The target is replication initiator protein A from Leuconostoc, possibly a single domain of it: MERISLKQVETSERFYRVPKALLLNPFYKCLKPEAKLAYSLLRNRFNLSISNEWIDSKGDVYLYYPNEKLAHDLNVGKDKVIRIKKELHEYGLLEE

The starting antibody Fv, with its heavy and light chains each numbered sequentially: VH: QVQLQQPGAELVKPGASVKLSCKASGYTISDYFMNWVKQRPGQGLEWIGNIYSKYGYINYNEKFKRKATLTVDTSSSTAYMQLSSLTSDDSAVYYCVRFGKGKEPTFYWGQGTLVTVSA VL: DIVMTQAAPSVSVTPGESVSISCRSSKSLYEDDLGTFLYWFLQRPGQSPQLLIYRASGRASGVPDRFSGSGSGTAFTLRISRVEAEDVGVYYCLQTFQLPLTFGAGTKLELK

Predicted complex (target, then binder):
């Protein structure tokens, strides 16, 4: 019997959604876990951008998410954030 | 100066359709979303949806998804909302609204079109 | 959908006095370093709505400083000092935190 118990985090907190494709689609299999988490943080602001009509002149939805904030939220250094964004770009998940 | 011009009133029969217009001036209509808002007499405001015609982005409030159809004719700088299968619940004032962008958003409202569905 | 609640359908105030109008959201409208996505509008009789307060506390251009907004998270207040006759109308809160955009039901301000 392989059972684990999970303690609850405060239920009043909002959640980030991780697209199942990042975990299940073979194309994304080698995308690092930190990059998958970073994508989910960025994606969380995508809906906010939609509701506030933040579309650039090329028709792309733009986000306000400074590198310093992403480094803080992931608890990583600035160089790691740059590498994460480069990896996301390589997988077609982010443009700047 | 940005202006949104709407006809003052439309009288329509139950079961029919009506196509409401919103003529934009003072800016390029395809560069911004156009929003539509419903206000029934003595009741509040309801967001219907918006359209960004340059790339064909359309968002509907699920409540209005089967009622309203949003289009834009860029050559005439006019946004349209067609309301189908009209009932008395559709009698309301309908506004077109352009939301502003940036740090201090500006909202530009049309004068509203009073739609009356005669019973 | 985010439900916006304005519990008071109307308020009555004597000219020159102050009044507060409340709005509550069913979900937090706050996003870290971006602030709060809550707006206040006034609709005067026979007119289209007019923006008063953006992002919960920012006063829109041309709006008198006797209008102020406060609150965060799920509870918001519009305060009007030294109420004047031109302030009569219906006050709506709007959230732009997520689609569909939703308004409060409105609070009508009346003079005694």
């Amino acid at each position: 019997m392989e059972r684990i118990s999970l303690k609850q985090v405060e239920t009043s907190e909002r959640f980030y959604r991780v697209p199942k494709a990042l975990l299940l689609n073979p194309f994304y299999k080698c995308l690092k876990p930190e990059a998958k988490l970073a994508y989910s943080l960025l994606r969380n602001r995508f809906n906010l951008s939609i509701s506030n009509e933040w579309i650039d002149s090329k028709g792309d939805v733009y986000l306000y998410y400074p590198n310093e904030k992403l480094a803080h939220d992931l608890n990583v250094g600035k160089d790691k954030v740059i590498r994460i964004k480069k990896e996301l770009h390589e997988y077609g998940l982010l443009e700047e | 100066q940005v202006q949104l011009q709407q006809p003052g009133a439309e009288l329509v029969k139950p079961g029919a359709s009506v196509k409401l217009s919103c003529k934009a001036s003072g800016y390029t209509i395809s560069d911004y979303f156009m929003n539509w808002v419903k206000q029934r007499p003595g009741q509040g405001l309801e967001w219907i949806g918006n359209i960004y015609s340059k790339y064909g982005y359309i968002n509907y409030n699920e409540k209005f998804k089967r009622k309203a159809t949003l289009t834009v004719d860029t050559s005439s700088s006019t946004a349209y909302m067609q309301l189908s299968s009209l009932t008395s619940d559709d009698s309301a004032v309908y506004y077109c609204v352009r939301f502003g962008k940036g740090k201090e958003p500006t909202f530009y409202w049309g004068q509203g079109t009073l739609v009356t569905v005669s019973a | 959908d985010i439900v916006m609640t304005q519990a008071a359908p109307s308020v009555s105030v004597t000219p020159g006095e102050s009044v507060s109008i409340s709005c509550r959201s069913s979900k937090s409208l706050y996003e870290d370093d971006l602030g709060t996505f809550l707006y206040w509008f006034l609709q005067r009789p026979g007119q289209s709505p007019q923006l008063l307060i953006y992002r919960a506390s920012g006063r829109a251009s041309g709006v008198p400083d006797r209008f102020s907004g406060s609150g965060s998270g799920t509870a918001f207040t519009l305060r009007i000092s030294r109420v004047e006759a031109e302030d009569v109308g219906v006050y709506y809160c709007l959230q732009t935190f997520q689609l569909p955009l939703t308004f409060g039901a409105g609070t009508k301000l009346e003079l005694k």

All structures and binding changes described here are computational predictions, and none has been checked by measurement.

The first candidate is heavy Y52S + light Y39L + light L101A. In the starting design, our initial reference, heavy Tyr52 rests against target Ile55, while light Tyr39 and Leu101 graze target Asn52 and Ser51, respectively. The modelled interaction gets much weaker. No reliable bound structure emerges, so there are no new contacts to inspect. All three side chains shrink, which may remove support from the binding surface.

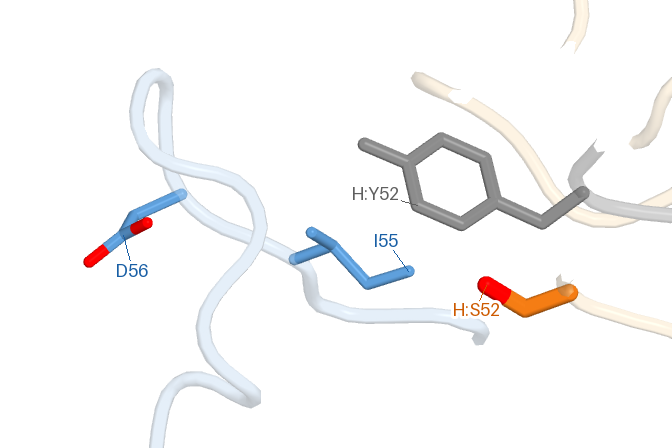
Heavy Y52S beside target Ile55 and Asp56, with the old side chain in gray, the new one in orange and target residues in blue. In every panel, a dashed line is a polar contact in that particular model; some don't hold up in repeat predictions, and the text doesn't count them.

Next comes light F37M + light R55H + light Q98Y. Light Phe37 nestles against target Leu48, Asn52 and Trp54, whereas light Arg55 only brushes target Trp54, and light Gln98 target Ser51. These substitutions are predicted to destabilize the complex severely, leaving its arrangement uncertain. A flexible methionine may be a poor replacement for the broad phenylalanine ring, though the other substitutions could share the blame.

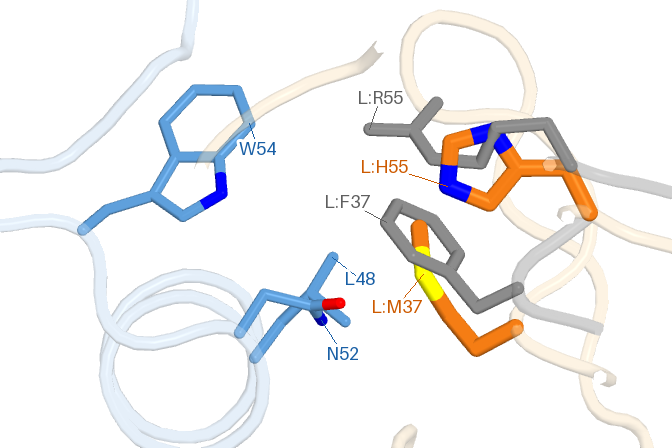
Light F37M + light R55H, with target Leu48, Asn52 and Trp54.

Heavy F33L + heavy N35L + light D33Y touches two parts of the site. Heavy Phe33 lies against target Glu53 and Ile55, and heavy Asn35 hydrogen-bonds to that glutamate. Light Asp33 forms salt bridges with target Arg45 and Lys69. The combination is predicted to diminish binding sharply, and the antibody cannot be placed with confidence. Leucine's side chain cannot hydrogen-bond and tyrosine carries no charge, so charged target residues plausibly lose partners in both places.

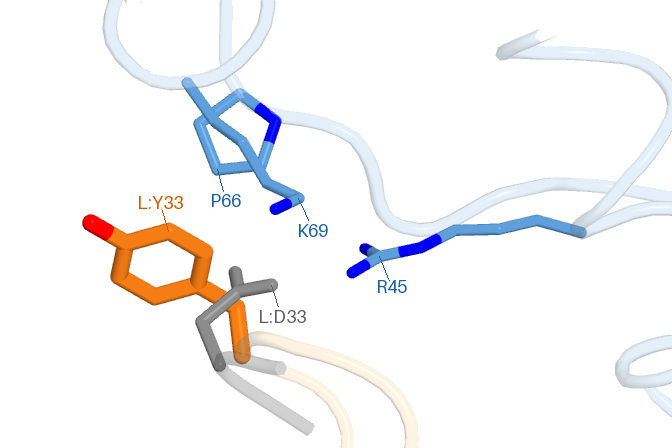
Light D33Y, overlaid on the reference's pose, near target Arg45, Pro66 and Lys69.

In heavy Y52F + light F37L + light L99T, the residues replaced are heavy Tyr52 on target Ile55, light Phe37 on target Leu48, Asn52 and Trp54, and light Leu99 on target Ile50 and Ser51. Again the modelled interaction gets far weaker, with no trustworthy structure. Both candidates that remove the light Phe37 ring have fared badly, which suggests that it matters but does not isolate its effect.

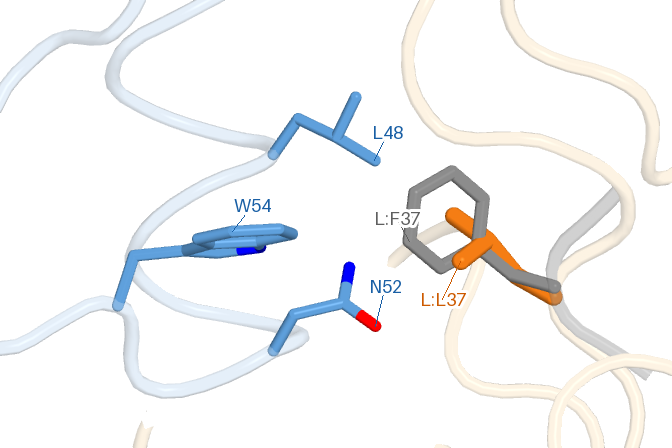
Light F37L among target Leu48, Asn52 and Trp54.

Now consider heavy Y55N + light L101K. Heavy Tyr55 hydrogen-bonds to the backbone of target Ser57 and Lys58 and leans on target Lys58 and Gly59. Light Leu101 scarcely reaches target Ser51. The pair is predicted to stabilize the complex, and this candidate becomes the reference.

Light Lys101 makes a salt bridge with target Glu53, which also gains a hydrogen bond from heavy Asn50. Heavy Asn55 bonds to the backbone of target Gly59, while heavy Tyr57 lets go of that glycine. Giving the glutamate a positive partner is a likely benefit, although the two substitutions arrive together.

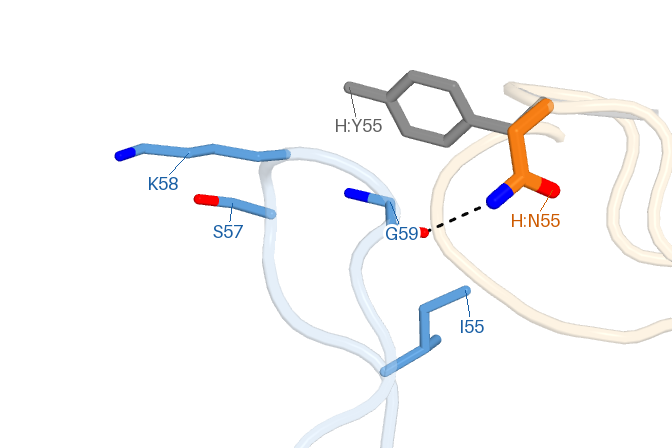
Heavy Y55N alongside target Ile55, Ser57, Lys58 and Gly59.

From this reference comes heavy F33N + light D33I. Heavy Phe33 covers target Glu53 and Ile55, and light Asp33 pairs with target Arg45 while touching target Lys69. Here the modelled interaction gets weaker. Heavy Asn33 keeps only the glutamate contact. Light Ile33 spreads across target Arg45, Tyr64, Tyr65, Pro66 and Lys69, but the salt bridge is gone and its loop neighbors lose contacts with the arginine. The added packing apparently cannot repay these losses.

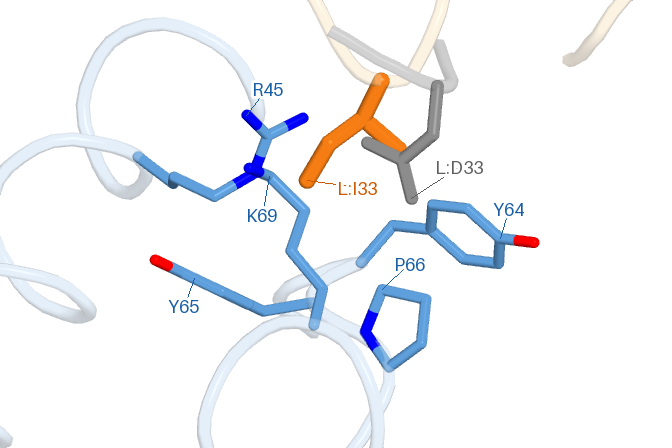
Light D33I with target Arg45, Tyr64, Tyr65, Pro66 and Lys69.

The next candidate is heavy Y57D + light E31D + light Y39T. Heavy Tyr57 sits against target Ile55 and Val61, and light Tyr39 skims target Asn52. Light Glu31 forms salt bridges with target Arg14 and Arg45 and also touches target Leu48. The set is predicted to diminish binding. Light Asp31 retains only the bridge to target Arg45, heavy Asp57 makes glancing contacts, and several heavy-chain hydrogen bonds to the target backbone disappear. Reach may matter alongside charge at light position 31.

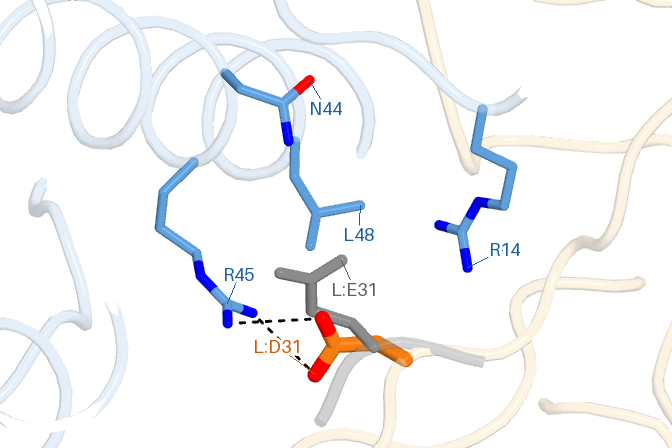
Light E31D near target Arg14, Asn44, Arg45 and Leu48.

Heavy N35K + light L99I + light K101H alters two partners of target Glu53, the hydrogen-bonding heavy Asn35 and the salt-bridging light Lys101, along with light Leu99 on target Ser51. The prediction is a less stable complex. Heavy Lys35 takes over the salt bridge, light His101 hydrogen-bonds to target Ser51, and light Ile99 still touches that serine. Where the glutamate's positive partner sits may therefore be important.

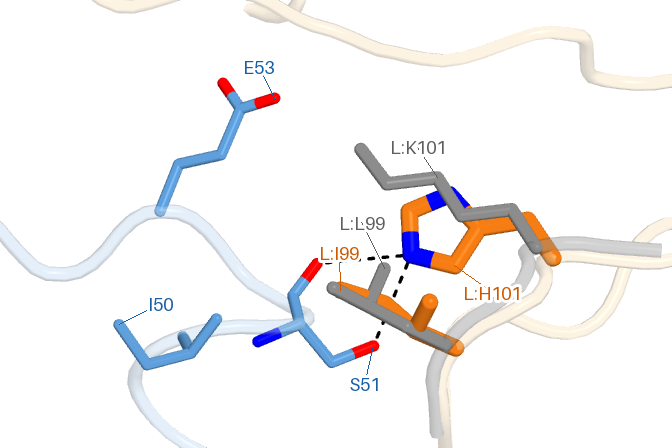
Light L99I + light K101H beside target Ile50, Ser51 and Glu53.

With heavy F33L + light E31L + light D33A, the candidate replaces the ring over target Glu53 and Ile55, plus two acids that between them engage target Arg14, Arg45, Leu48 and Lys69. Predicted binding diminishes steeply, and no dependable pose is found. Removing two negative charges opposite a basic patch is a plausible cause, as is losing the ring.

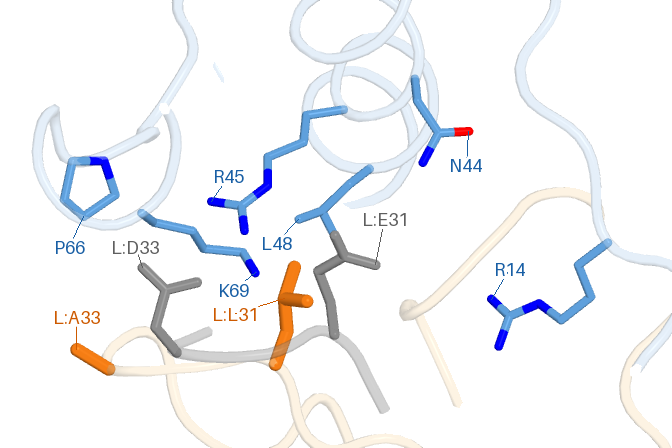
Light E31L + light D33A with target Arg14, Asn44, Arg45, Leu48, Pro66 and Lys69.

Heavy F33R + heavy N55T + light E31Q revisits that ring and the glutamate bridging target Arg14 and Arg45. It also replaces the asparagine bonded to the backbone of target Gly59. The modelled interaction weakens. Light Gln31 still lies along target Arg45 and Leu48 but forms no salt bridges, and heavy Thr55 loses the hydrogen bond. Heavy Arg33 touches target Glu53 without pairing with it and misses target Ile55. Shape without charge seems insufficient at light position 31, though any of these losses could contribute.

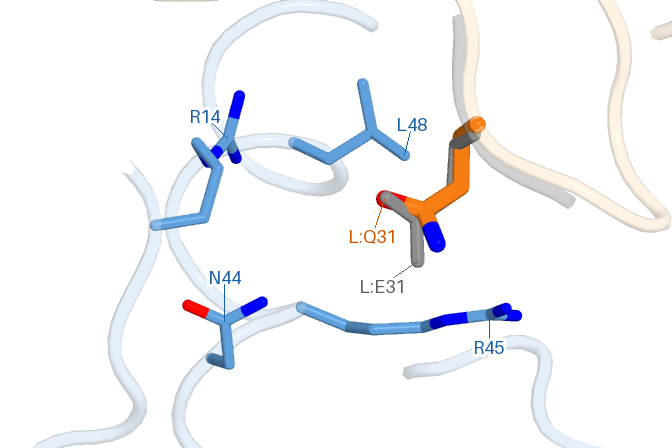
Light E31Q facing target Arg14, Asn44, Arg45 and Leu48.

In heavy K54R + light L99F, the outgoing lysine hydrogen-bonds to the backbone of target Ser57, and the leucine contacts target Ser51. Predicted binding is essentially unchanged, so the reference stays. Heavy Arg54 settles against target Gly59, and light Phe99 reaches both target Ile50 and Ser51. Hydrogen bonds to the target backbone are gained and lost, perhaps cancelling out.

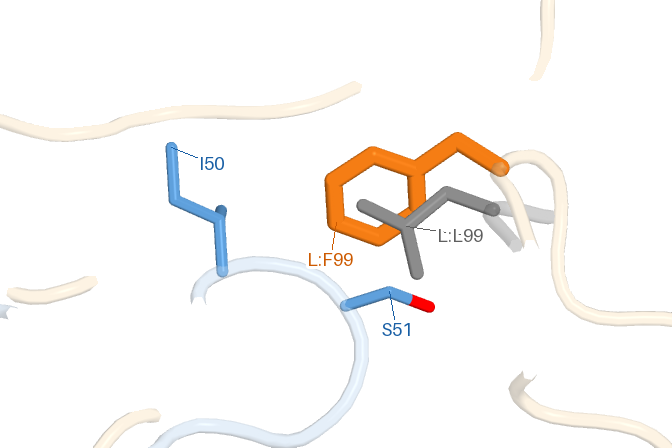
Light L99F next to target Ile50 and Ser51.

Next is heavy K101R + heavy K103P + light K101L. Heavy Lys101 bonds to the backbone of target Ile55, heavy Lys103 has no lasting target contact, and light Lys101 pairs with target Glu53. This candidate is predicted to destabilize the complex. Heavy Arg101 only brushes the target, and the restored light Leu101 touches target Ser51 with no salt bridge. That fits a useful role for the light-chain lysine, without proving it.

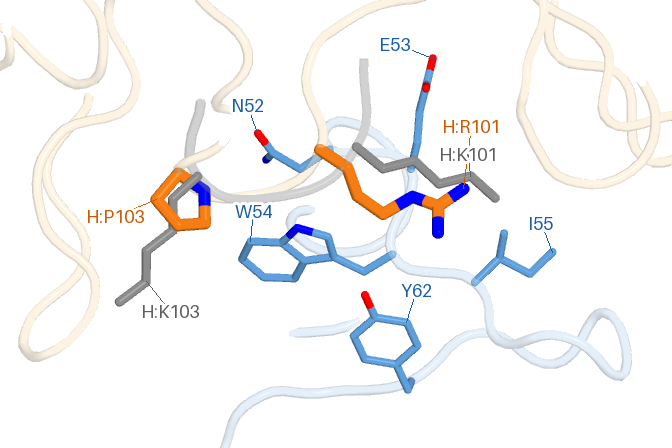
Heavy K101R + heavy K103P, with target Asn52, Glu53, Trp54, Ile55 and Tyr62.

Another candidate combines heavy F99H + light D32N + light Q98R. Heavy Phe99 now just grazes target Glu53, and light Asp32 forms a salt bridge with target Lys69. The backbones of light Asp32 and Gln98 bond to target Arg45 and Ser51, respectively. The modelled interaction holds about steady, and the reference is kept. Light Asn32 preserves its backbone bond but loses the bridge, and light Arg98 sits near the similarly charged target Arg14. Closer contact between heavy His99 and target Glu53 may help offset those costs.

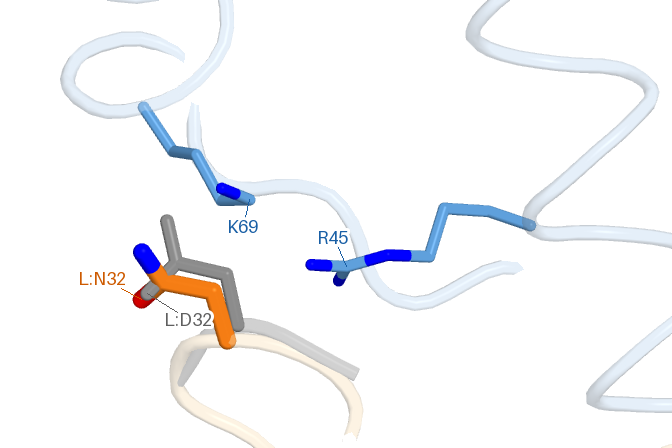
Light D32N with target Arg45 and Lys69.

Heavy F99P + heavy G102S + heavy P105A falls entirely within the third heavy-chain binding loop. Heavy Phe99 lightly touches target Glu53, and the other two residues make no consistent contact. Together the substitutions are predicted to boost binding, and all three enter the reference.

Heavy Pro99 fits against target Glu53, heavy Ser102 skims target Trp54, and heavy Tyr52 gains a hydrogen bond to the backbone of target Gly59. Other contacts vanish, however, so the contacts alone do not explain the gain. Moving a proline and removing a glycine may favor a more suitable loop shape.

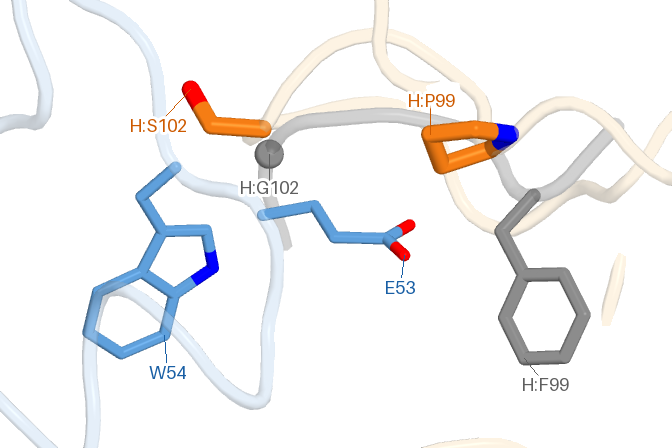
Heavy F99P + heavy G102S near target Glu53 and Trp54.

Heavy Y57R + light F37Y changes a tyrosine resting on target Val61 and the phenylalanine against target Leu48, Asn52 and Trp54. A weaker modelled interaction results. Heavy Arg57 makes only marginal contacts and heavy Asn55 loses its hydrogen bond, while light Tyr37 keeps the same neighbors. Lost packing at heavy position 57 would also fit the earlier aspartate result, but a cost from the added hydroxyl cannot be excluded.

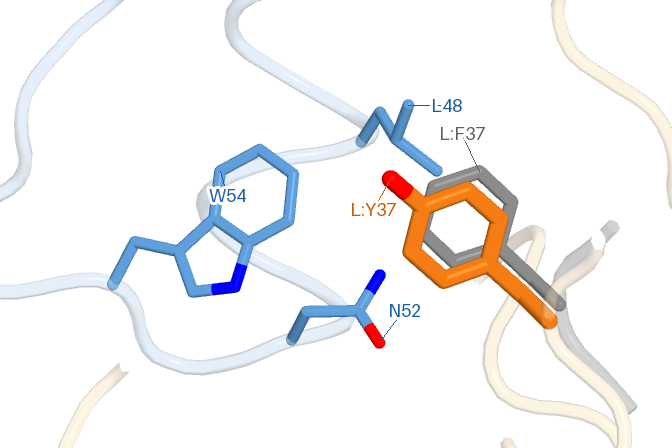
Light F37Y against target Leu48, Asn52 and Trp54.

Then comes heavy N55E + heavy G56S. Heavy Asn55 hydrogen-bonds to the backbone of target Gly59, and heavy Gly56 has no persistent contact. The predicted stability of the complex hardly shifts, and neither substitution is adopted. Heavy Glu55 gives up the bond and sits near the negative target Asp60, while heavy Ser56 stays unengaged. Those contacts look unfavorable and do not account for the neutral outcome.

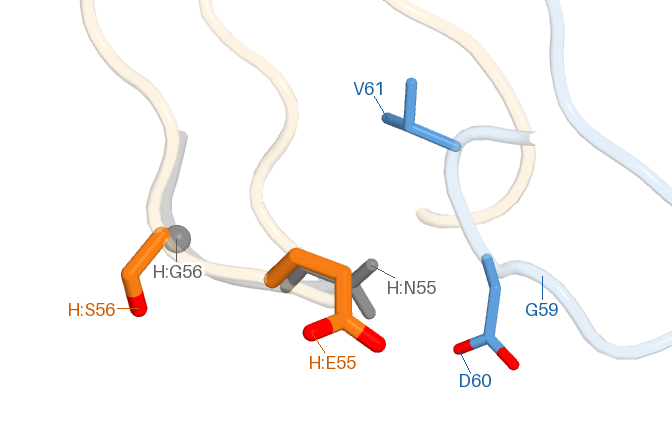
Heavy N55E + heavy G56S beside target Gly59, Asp60 and Val61.

Heavy D31S + heavy N50I + heavy N55E puts the same glutamate in different company. Heavy Asp31 brushes target Ile55, heavy Asn50 hydrogen-bonds to target Glu53, and heavy Asn55 bonds to the backbone of target Gly59. The modelled interaction gets stronger, making this the reference.

Heavy Ile50 presses against target Glu53, and heavy Ser31 remains peripheral. Heavy Glu55, still near target Asp60, bonds to the backbone of target Val61, as heavy Lys54 does to that of target Lys58. Since the previous candidate with heavy N55E was neutral, the isoleucine's packing or the removal of an acid may make the difference.

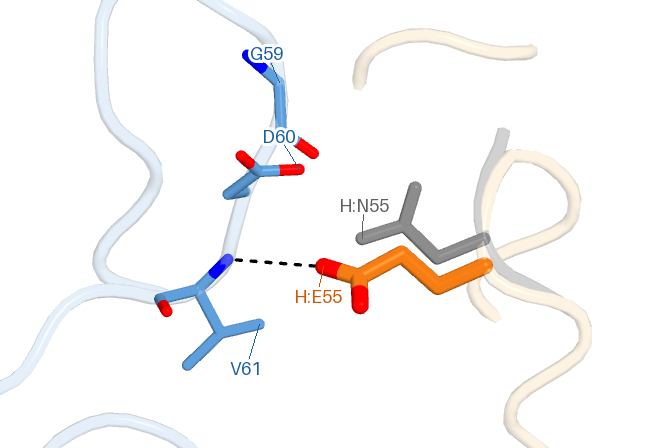
Heavy N55E with target Gly59, Asp60 and Val61.

This candidate is the best overall, carrying heavy D31S + N50I + Y55E + F99P + G102S + P105A and light L101K. It is predicted to bind far more strongly than the starting design, with moderate confidence in the modelled interface.

Its sequence is: VH: QVQLQQPGAELVKPGASVKLSCKASGYTISSYFMNWVKQRPGQGLEWIGIIYSKEGYINYNEKFKRKATLTVDTSSSTAYMQLSSLTSDDSAVYYCVRPGKSKEATFYWGQGTLVTVSA VL: DIVMTQAAPSVSVTPGESVSISCRSSKSLYEDDLGTFLYWFLQRPGQSPQLLIYRASGRASGVPDRFSGSGSGTAFTLRISRVEAEDVGVYYCLQTFQLPKTFGAGTKLELK

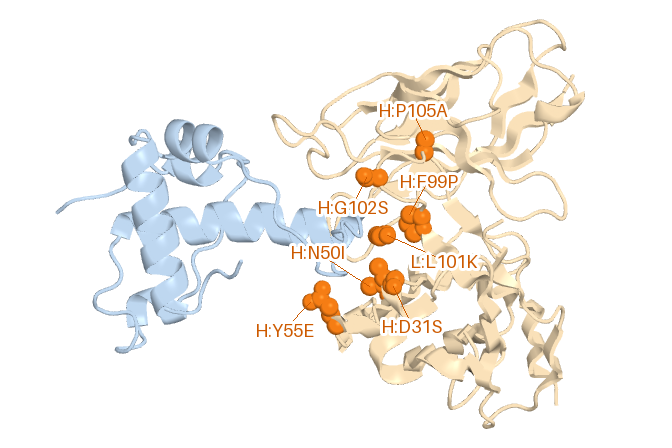
The whole final complex, with the target in pale blue, the binder in pale orange and side chains that differ from the start as orange spheres.

The predictions favor a binder that surrounds target Glu53 with both packing and polar partners: a lysine at light 101 for the salt bridge, an asparagine at heavy 35 for a hydrogen bond, and nonpolar heavy Phe33, Ile50 and Pro99 alongside. Opposite target Arg45 and Lys69, they favor acids, particularly light Glu31 and Asp33. They also favor keeping the aromatic contacts, with light Phe37 on target Leu48, Asn52 and Trp54, and tyrosines at heavy 52 and 57. Heavy positions 54 and 55 and light position 32 appear more tolerant.

The changes to avoid are replacing those rings, shortening or neutralizing light Glu31, making light Asp33 hydrophobic, and removing or relocating the positive charge at light 101. Because every candidate combines substitutions, these preferences are inferences from recurring patterns, and no single residue's contribution is established.